Target, flagella synthesis protein FlgN from Pseudoteredinibacter: MSNPLARENQNKRAASASTLAIADLVDQDLTSSLALLHLLEKEQEALQERDHEYLRELLEEKTSLLNTLDAGSVQRAEILRELQQPNDQYAWESLIDAMGDADLKDHWQSLKDTIAQCQQLNEINGKIIARSQQTVQSLMQLLRGQDANQNLYTASGQTNSSGSINSSAIQA

Starting design, an 80-residue minibinder: MKIDSFGWREFYIQLYENIFFLLELILAVILFELIEELKKTDGKESEKVIEKAIDKFKDIEKEWKKLRKEIKEWIKKFLR

Computed backbone of the complex, before any changes:
Amino acid sequence: MSNPLARENQNKRAASASTLAIADLVDQDLTSSLALLHLLEKEQEALQERDHEYLRELLEEKTSLLNTLDAGSVQRAEILRELQQPNDQYAWESLIDAMGDADLKDHWQSLKDTIAQCQQLNEINGKIIARSQQTVQSLMQLLRGQDANQNLYTASGQTNSSGSINSSAIQA
Amino acid sequence: MKIDSFGWREFYIQLYENIFFLLELILAVILFELIEELKKTDGKESEKVIEKAIDKFKDIEKEWKKLRKEIKEWIKKFLR
Repeated sequence: MSNPLARENQNKRAASASTLAIADLVDQDLTSSLALLHLLEKEQEALQERDHEYLRELLEEKTSLLNTLDAGSVQRAEILRELQQPNDQYAWESLIDAMGDADLKDHWQSLKDTIAQCQQLNEINGKIIARSQQTVQSLMQLLRGQDANQNLYTASGQTNSSGSINSSAIQA
Repeated sequence: MKIDSFGWREFYIQLYENIFFLLELILAVILFELIEELKKTDGKESEKVIEKAIDKFKDIEKEWKKLRKEIKEWIKKFLR
């Protein structure tokens, strides 16, 4: 006859081990997401200053943080699988709520808020990157404009005042 | 594709996209600076300018190889 008290204690130990794993994972992800937020702020500054050497250094750190955050997502999925829960946010938040740990709940909310801030800043940085790409392309076209007038004339093989070739043949 | 209902994997994809676009921007800046310097330099100095630009390009190639590896690992995770 199995000891009911021993079985109940084993269940409590397993639940306690899962609780510590969830709390540790949330804290790790919060730390990583805060580092990513600081990195994205530095990236925005480096983009505005056109410091491409510093931008390369930030890329290496960003890739490392992404690897860490992705590993955290894998660990969340594994915890949910072990508890026979679906891999979704509702199931994860239900686990956190059921634990009744106010600090864990606050840290999870802070993590969600930090990820949202990172997403907003990444969207802004993406727009800065796109504008900077357009600026560099415009500068490259200005450099080619002097050569394109010579090339356009050579490609036509004759002096032609017709506008059908293109407007770059028209001098300002 | 929404494999992760947390919505964070879409955010991670956006971060990888911006890493890719940033690498393209850095390459474009290096090439523009190379052309600008070549217009100002003569024979032997031009060789040094080109060699410096090649070194910068090799660093960017390394980051692109890392990015491709990360994308491949992401695809494997989605297929599980």

The site was a long, mostly helical surface of FlgN. The binder's first helix ran along it, from Trp8 beside target Arg76 and Ile115, past Asn18 at target Asn122, to Phe32 on target Leu139, Met140 and Leu143. Its second helix followed a polar edge that included target Arg56, Glu60 and Asp70. All structures and binding outcomes came from computed predictions, not measurements. Each mutant was made from the running best and compared with it, and only improvements were kept.

Valine in place of Ala28, tyrosine in place of Phe32 and asparagine in place of Asp59 seemed to hurt predicted binding. Val28 settled against target Val136, but Tyr32 lost target Met140 and Leu143, and neutral Asn59 gave up the salt bridge to target Arg56. Those losses may have outweighed the extra packing.

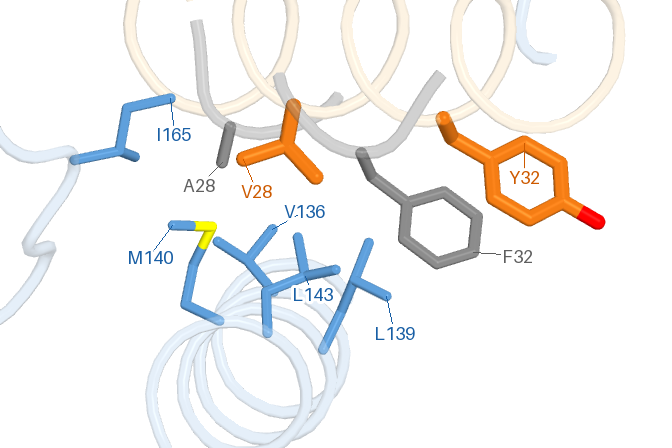
Tyrosine in place of Phe32 and valine in place of Ala28 (old gray, new orange), with target Val136, Leu139, Met140 and Leu143 (blue). Throughout, dashed lines are the polar contacts of just the one model drawn; the description keeps to bonds found in a majority of the models.

Serine in place of Phe6 and tyrosine in place of Phe11 sharply decreased modelled affinity, leaving no reliable bound arrangement. Loop residue Phe6 had only grazed target Asn87, whereas Phe11 had nestled among target Leu36, Ile115, Cys118 and Gln119. A hydroxyl may have been costly in that largely nonpolar spot, though neither swap was tested alone.

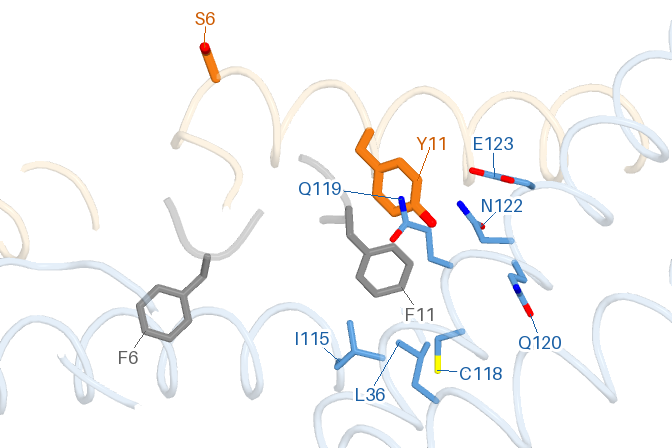
Tyrosine in place of Phe11 and serine in place of Phe6, overlaid on the earlier pose with target Leu36, Ile115 and Cys118.

Carrying lysine in place of Phe6, glycine in place of Tyr12 and glutamate in place of Trp74, the binder was about unchanged in predicted binding. Gly12 gave up the tyrosine's contacts with target Leu66, Leu69, Asp70 and Ser73, and Glu74 brought a like charge near target Asp70. New contacts from binder Met1 to target Gln89, Ile115 and Ala116 may have compensated.

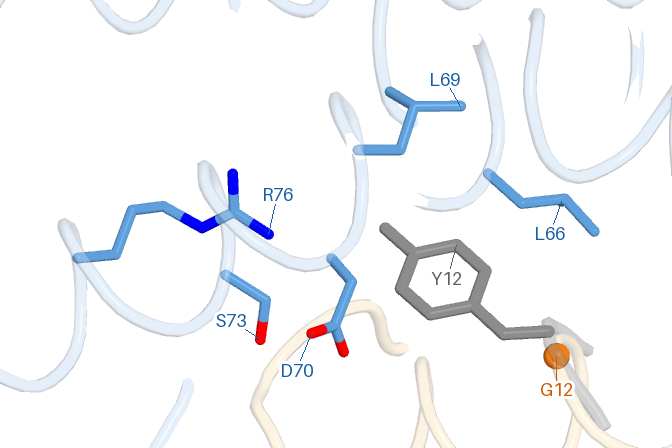
Glycine in place of Tyr12, with target Leu66, Leu69, Asp70 and Ser73.

Isoleucine in place of Lys39 and tyrosine in place of Ile54 were expected to make binding neither much stronger nor much weaker. Ile39 made less contact with target Leu143 than the longer lysine had, and position 54, on the second helix, had no lasting target contact in either form.

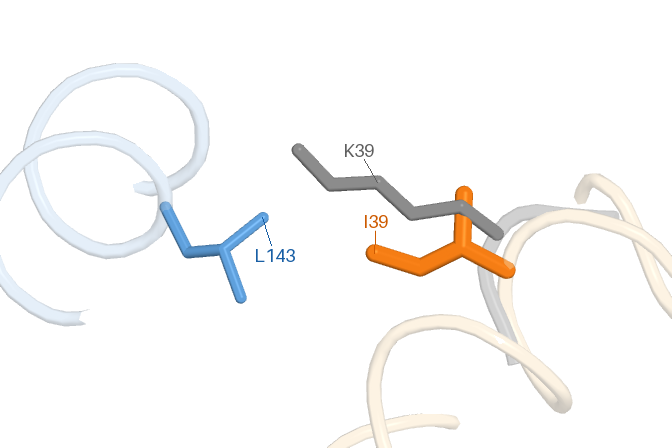
Isoleucine in place of Lys39, with target Leu143.

Phenylalanine in place of Leu15, tyrosine in place of Phe32 and tyrosine in place of Glu63 were a predicted gain for binding. Phe15 kept target Leu66 and Asn122 and added target Leu36, Leu40, Cys118 and Gln119, suggesting that the ring filled space leucine had left empty. Tyr63 removed a like charge beside target Glu60, lay against target Leu59 and hydrogen-bonded to target Thr63. Tyr32 simply kept the phenylalanine's contacts this time, so the other two swaps were the likelier contributors. All three entered the running best.

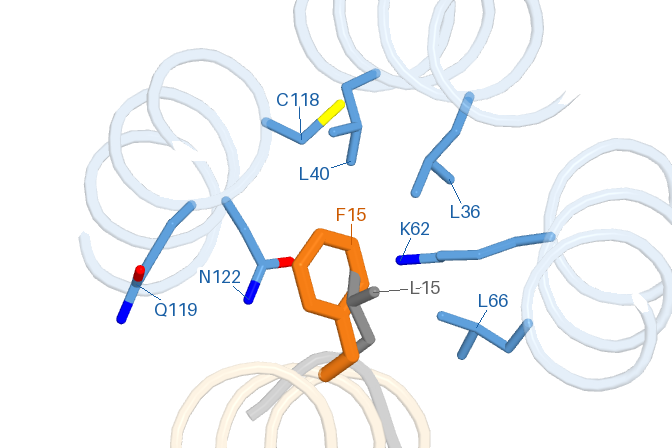
Phenylalanine in place of Leu15, with target Leu36, Leu40, Leu66, Cys118 and Asn122.

With leucine in place of Gln14 and methionine in place of Ile26, the computed outcome was a steep decline, and the binder could not be placed with confidence. Gln14 had made a backbone hydrogen bond to target Asn122, and branched Ile26 had fitted against target His52, Leu55 and Arg56. Without new contacts to inspect, the cause stayed unresolved.

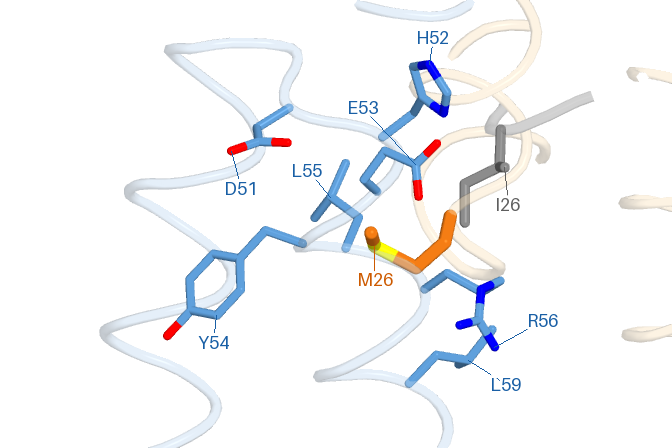
Methionine in place of Ile26, overlaid on the earlier pose with target His52, Leu55 and Arg56.

Methionine in place of Trp8 and serine in place of Ile26 appeared to hurt predicted binding badly. Met8 held target Ile115 but lost target Arg76, while small, polar Ser26 kept none of the isoleucine's contacts. Reduced packing at two separate points on the first helix was a plausible cause.

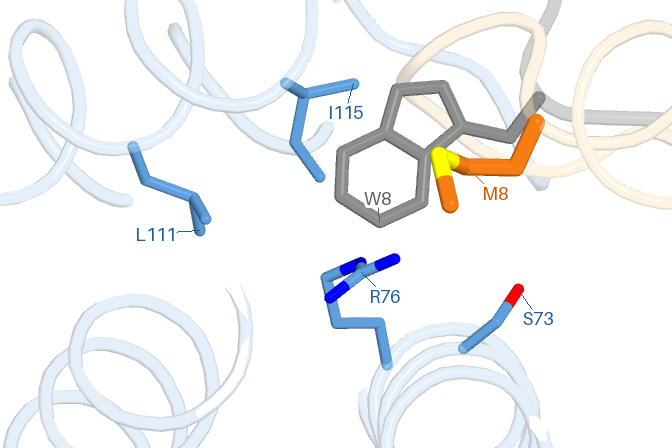
Methionine in place of Trp8, with target Arg76 and Ile115.

Glutamate in place of Phe21 and threonine in place of Leu25 greatly decreased computed affinity. Leu25 had covered target Ile129, Ser132 and Gln133, with Phe21 brushing the first of these. Both new residues hydrogen-bonded to target Gln133, Glu21 through its backbone, which apparently did not repay the lost nonpolar cover.

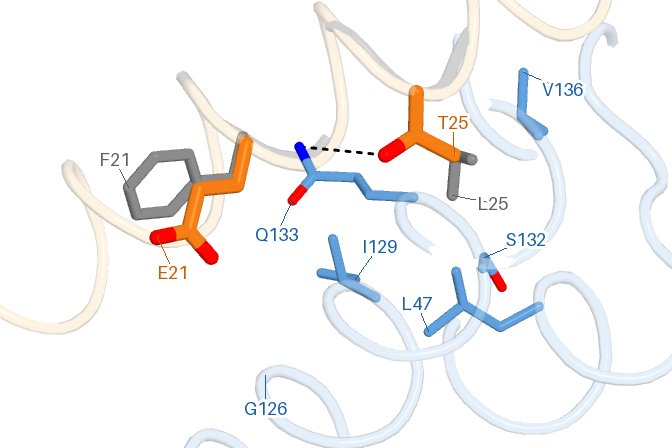
Threonine in place of Leu25 and glutamate in place of Phe21, with target Ile129, Ser132 and Gln133.

Carrying proline in place of Lys2 and histidine in place of Tyr32, the binder was severely impaired in modelled binding. Position 2 had no persistent target contact either way. Tyr32 had spanned target Leu139, Met140 and Leu143, but His32 only skimmed the first, suggesting that a smaller, more polar ring suited this hydrophobic patch poorly.

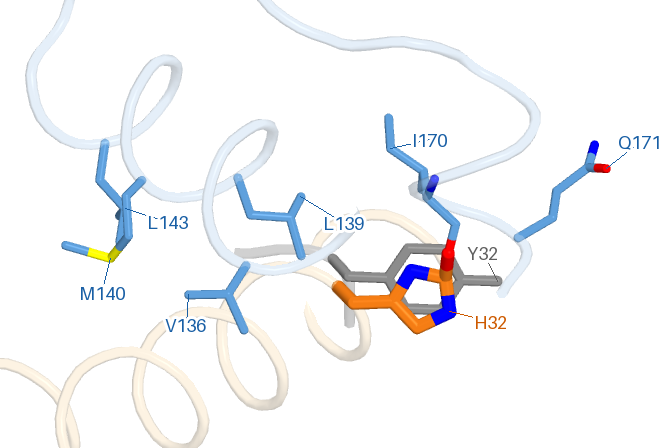
Histidine in place of Tyr32, with target Leu139, Met140 and Leu143.

There was reason to expect stronger binding with tyrosine in place of Ile54 and valine in place of Phe57, and both joined the running best. Neither second-helix position steadily touched the target before or after, although binder Asp59 regained its salt bridge to target Arg56. Any effect was presumably indirect, as contacts at the swapped positions did not explain it.

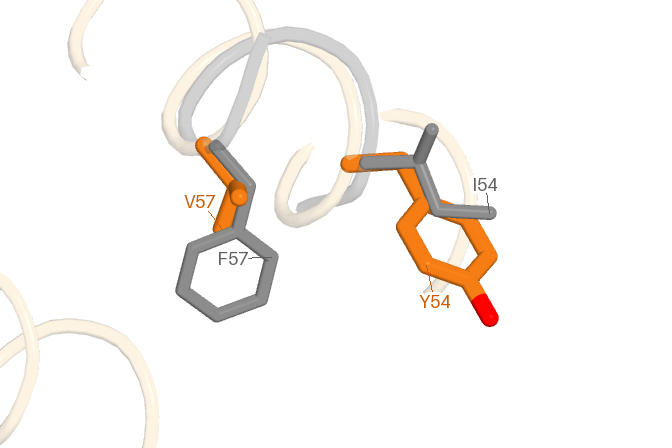
Tyrosine in place of Ile54 and valine in place of Phe57, with no target residue near enough to draw.

Leucine in place of Ile3, glutamate in place of Trp8 and isoleucine in place of Lys39 amounted to a computed gain, and all were carried forward. Trp8 had rested on target Arg76, Leu111 and Ile115. Glu8 instead formed a salt bridge with target Arg76 and a hydrogen bond with target Ser73. Since Leu3 and Ile39 hardly engaged the target, this charge pairing was the likeliest explanation, though it was not isolated.

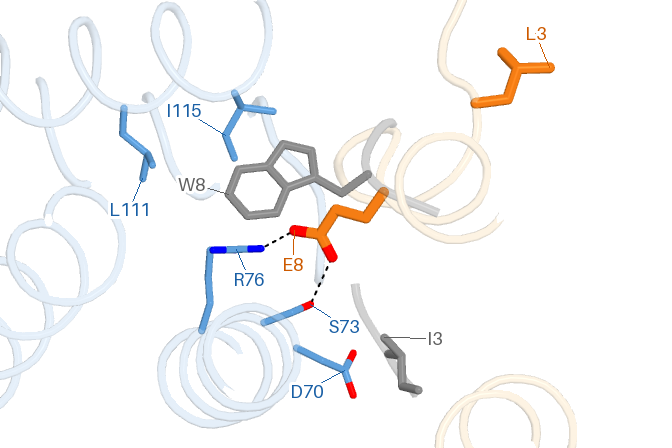
Glutamate in place of Trp8 and leucine in place of Ile3, with target Ser73, Arg76 and Ile115.

With proline in place of Ser5 and arginine in place of Tyr16, the predicted outcome was a large decline. Position 5 shifted its contact from target Asn87 to target Asp88, and Arg16 engaged target Leu66 and Asn67 more closely than tyrosine had. Binder Asn18 lost its packing against target Asn122, but the contacts offered little to explain so large a drop.

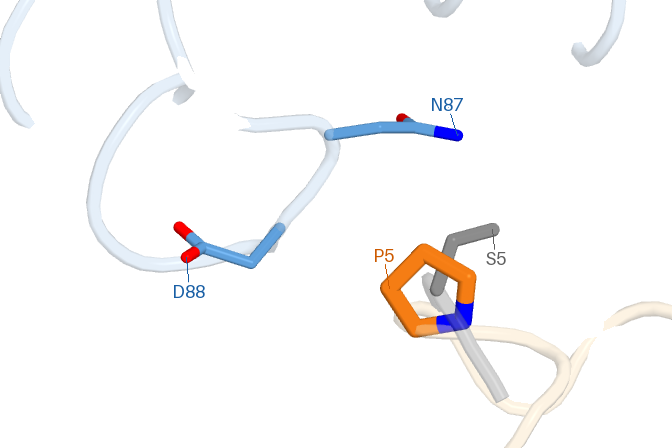
Proline in place of Ser5, with target Asn87 and Asp88.

Alanine in place of Leu22, serine in place of Ala28 and arginine in place of Ile60 seemed to hurt modelled binding severely. Ala22 no longer reached target Leu55, and Arg60 paired with target Glu53 while sitting close to the like charge of target Arg56. Thinner packing and repulsion may have outweighed both that pairing and new hydrogen bonds from Ser28 to target Gln133 and Gln137.

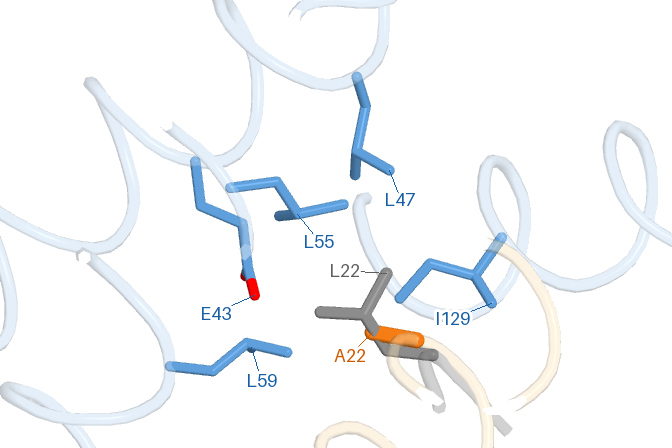
Alanine in place of Leu22, with target Leu55, Leu59 and Ile129.

Isoleucine in place of Phe15, tyrosine in place of Asn18 and lysine in place of Glu33 drastically decreased predicted affinity, with no dependable placement on the target. The mutant gave up both the ring that reached target Leu36 and Leu40 and the small amide that hydrogen-bonded twice to target Asn122. Either could have mattered, whereas Glu33 had scarcely met target His52.

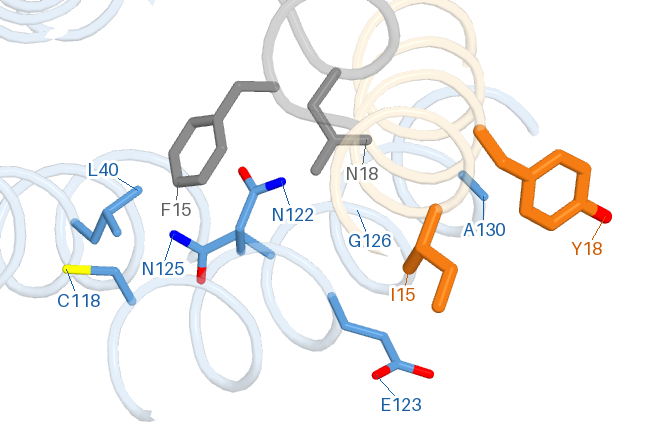
Isoleucine in place of Phe15 and tyrosine in place of Asn18, overlaid on the earlier pose with target Leu40, Cys118 and Asn122.

Carrying phenylalanine in place of Gln14, leucine in place of Tyr32 and isoleucine in place of Leu67, the binder was greatly impaired in computed binding, and its position became uncertain. Leu67 had only brushed target Thr63, so likelier causes were a bulky ring near target Asn122 or the loss of aromatic cover over target Leu139, Met140 and Leu143.

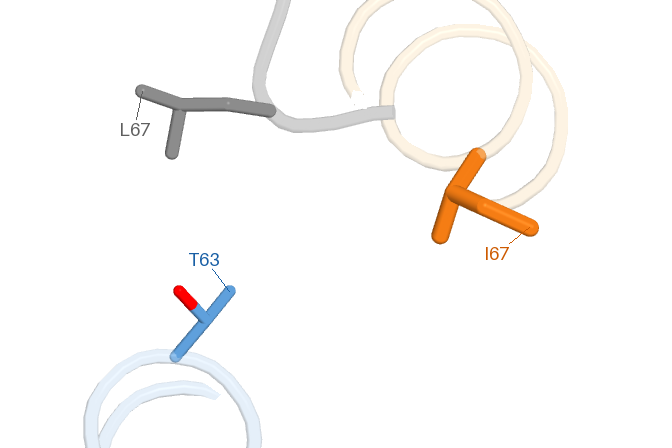
Isoleucine in place of Leu67, overlaid on the earlier pose with target Thr63.

Leucine in place of Ile26 and glutamate in place of Trp74 were expected to make binding weaker. The differently branched Leu26 kept target His52 and Arg56 but lost target Leu55, and Glu74 replaced a glancing contact with a like charge near target Asp70. Either might have contributed, although Glu74 had earlier appeared in a neutral mutant.

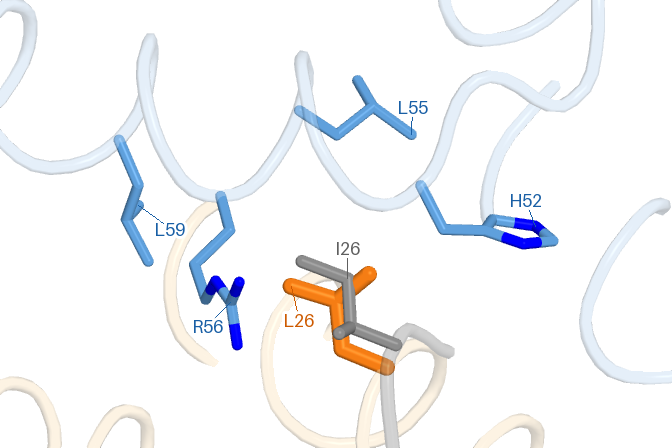
Leucine in place of Ile26, with target His52, Leu55 and Arg56.

The best design overall carried Leu3, Glu8, Phe15, Tyr32, Ile39, Tyr54, Val57 and Tyr63. It had a confidently modelled interface and was predicted to bind far better than the start.

Final design: MKLDSFGEREFYIQFYENIFFLLELILAVILYELIEELIKTDGKESEKVIEKAYDKVKDIEKYWKKLRKEIKEWIKKFLR

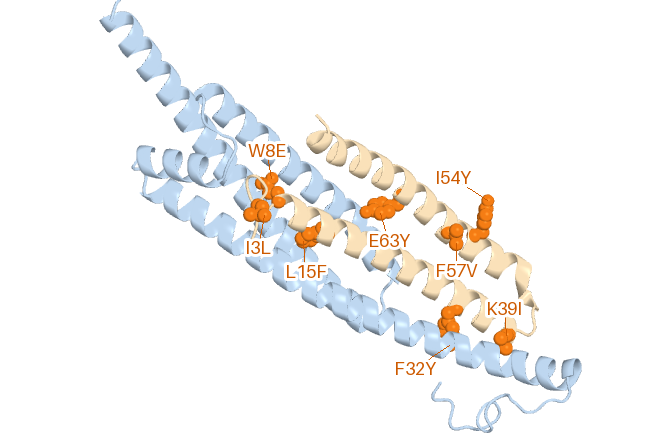
The final complex, with the target pale blue, the binder pale orange and side chains that differ from the start as orange spheres.

Although swaps always came in groups, the predictions favored a consistent hydrophobic stripe on the binder's first helix: Phe11 against target Ile115, Phe15 reaching target Leu36 and Leu40, Leu22 and Ile26 on target Leu55, Leu25 on target Ile129, and phenylalanine or tyrosine at 32 over target Leu139, Met140 and Leu143. Around it they favored matched polar groups: Gln14 and Asn18 at target Asn122, Glu8 at target Arg76, Asp59 at target Arg56, and uncharged Tyr63 beside target Glu60 and Thr63. They generally disfavored mutants that shrank the stripe's side chains, traded its packing for hydrogen bonds, or replaced the amides near target Asn122 with large hydrophobic groups.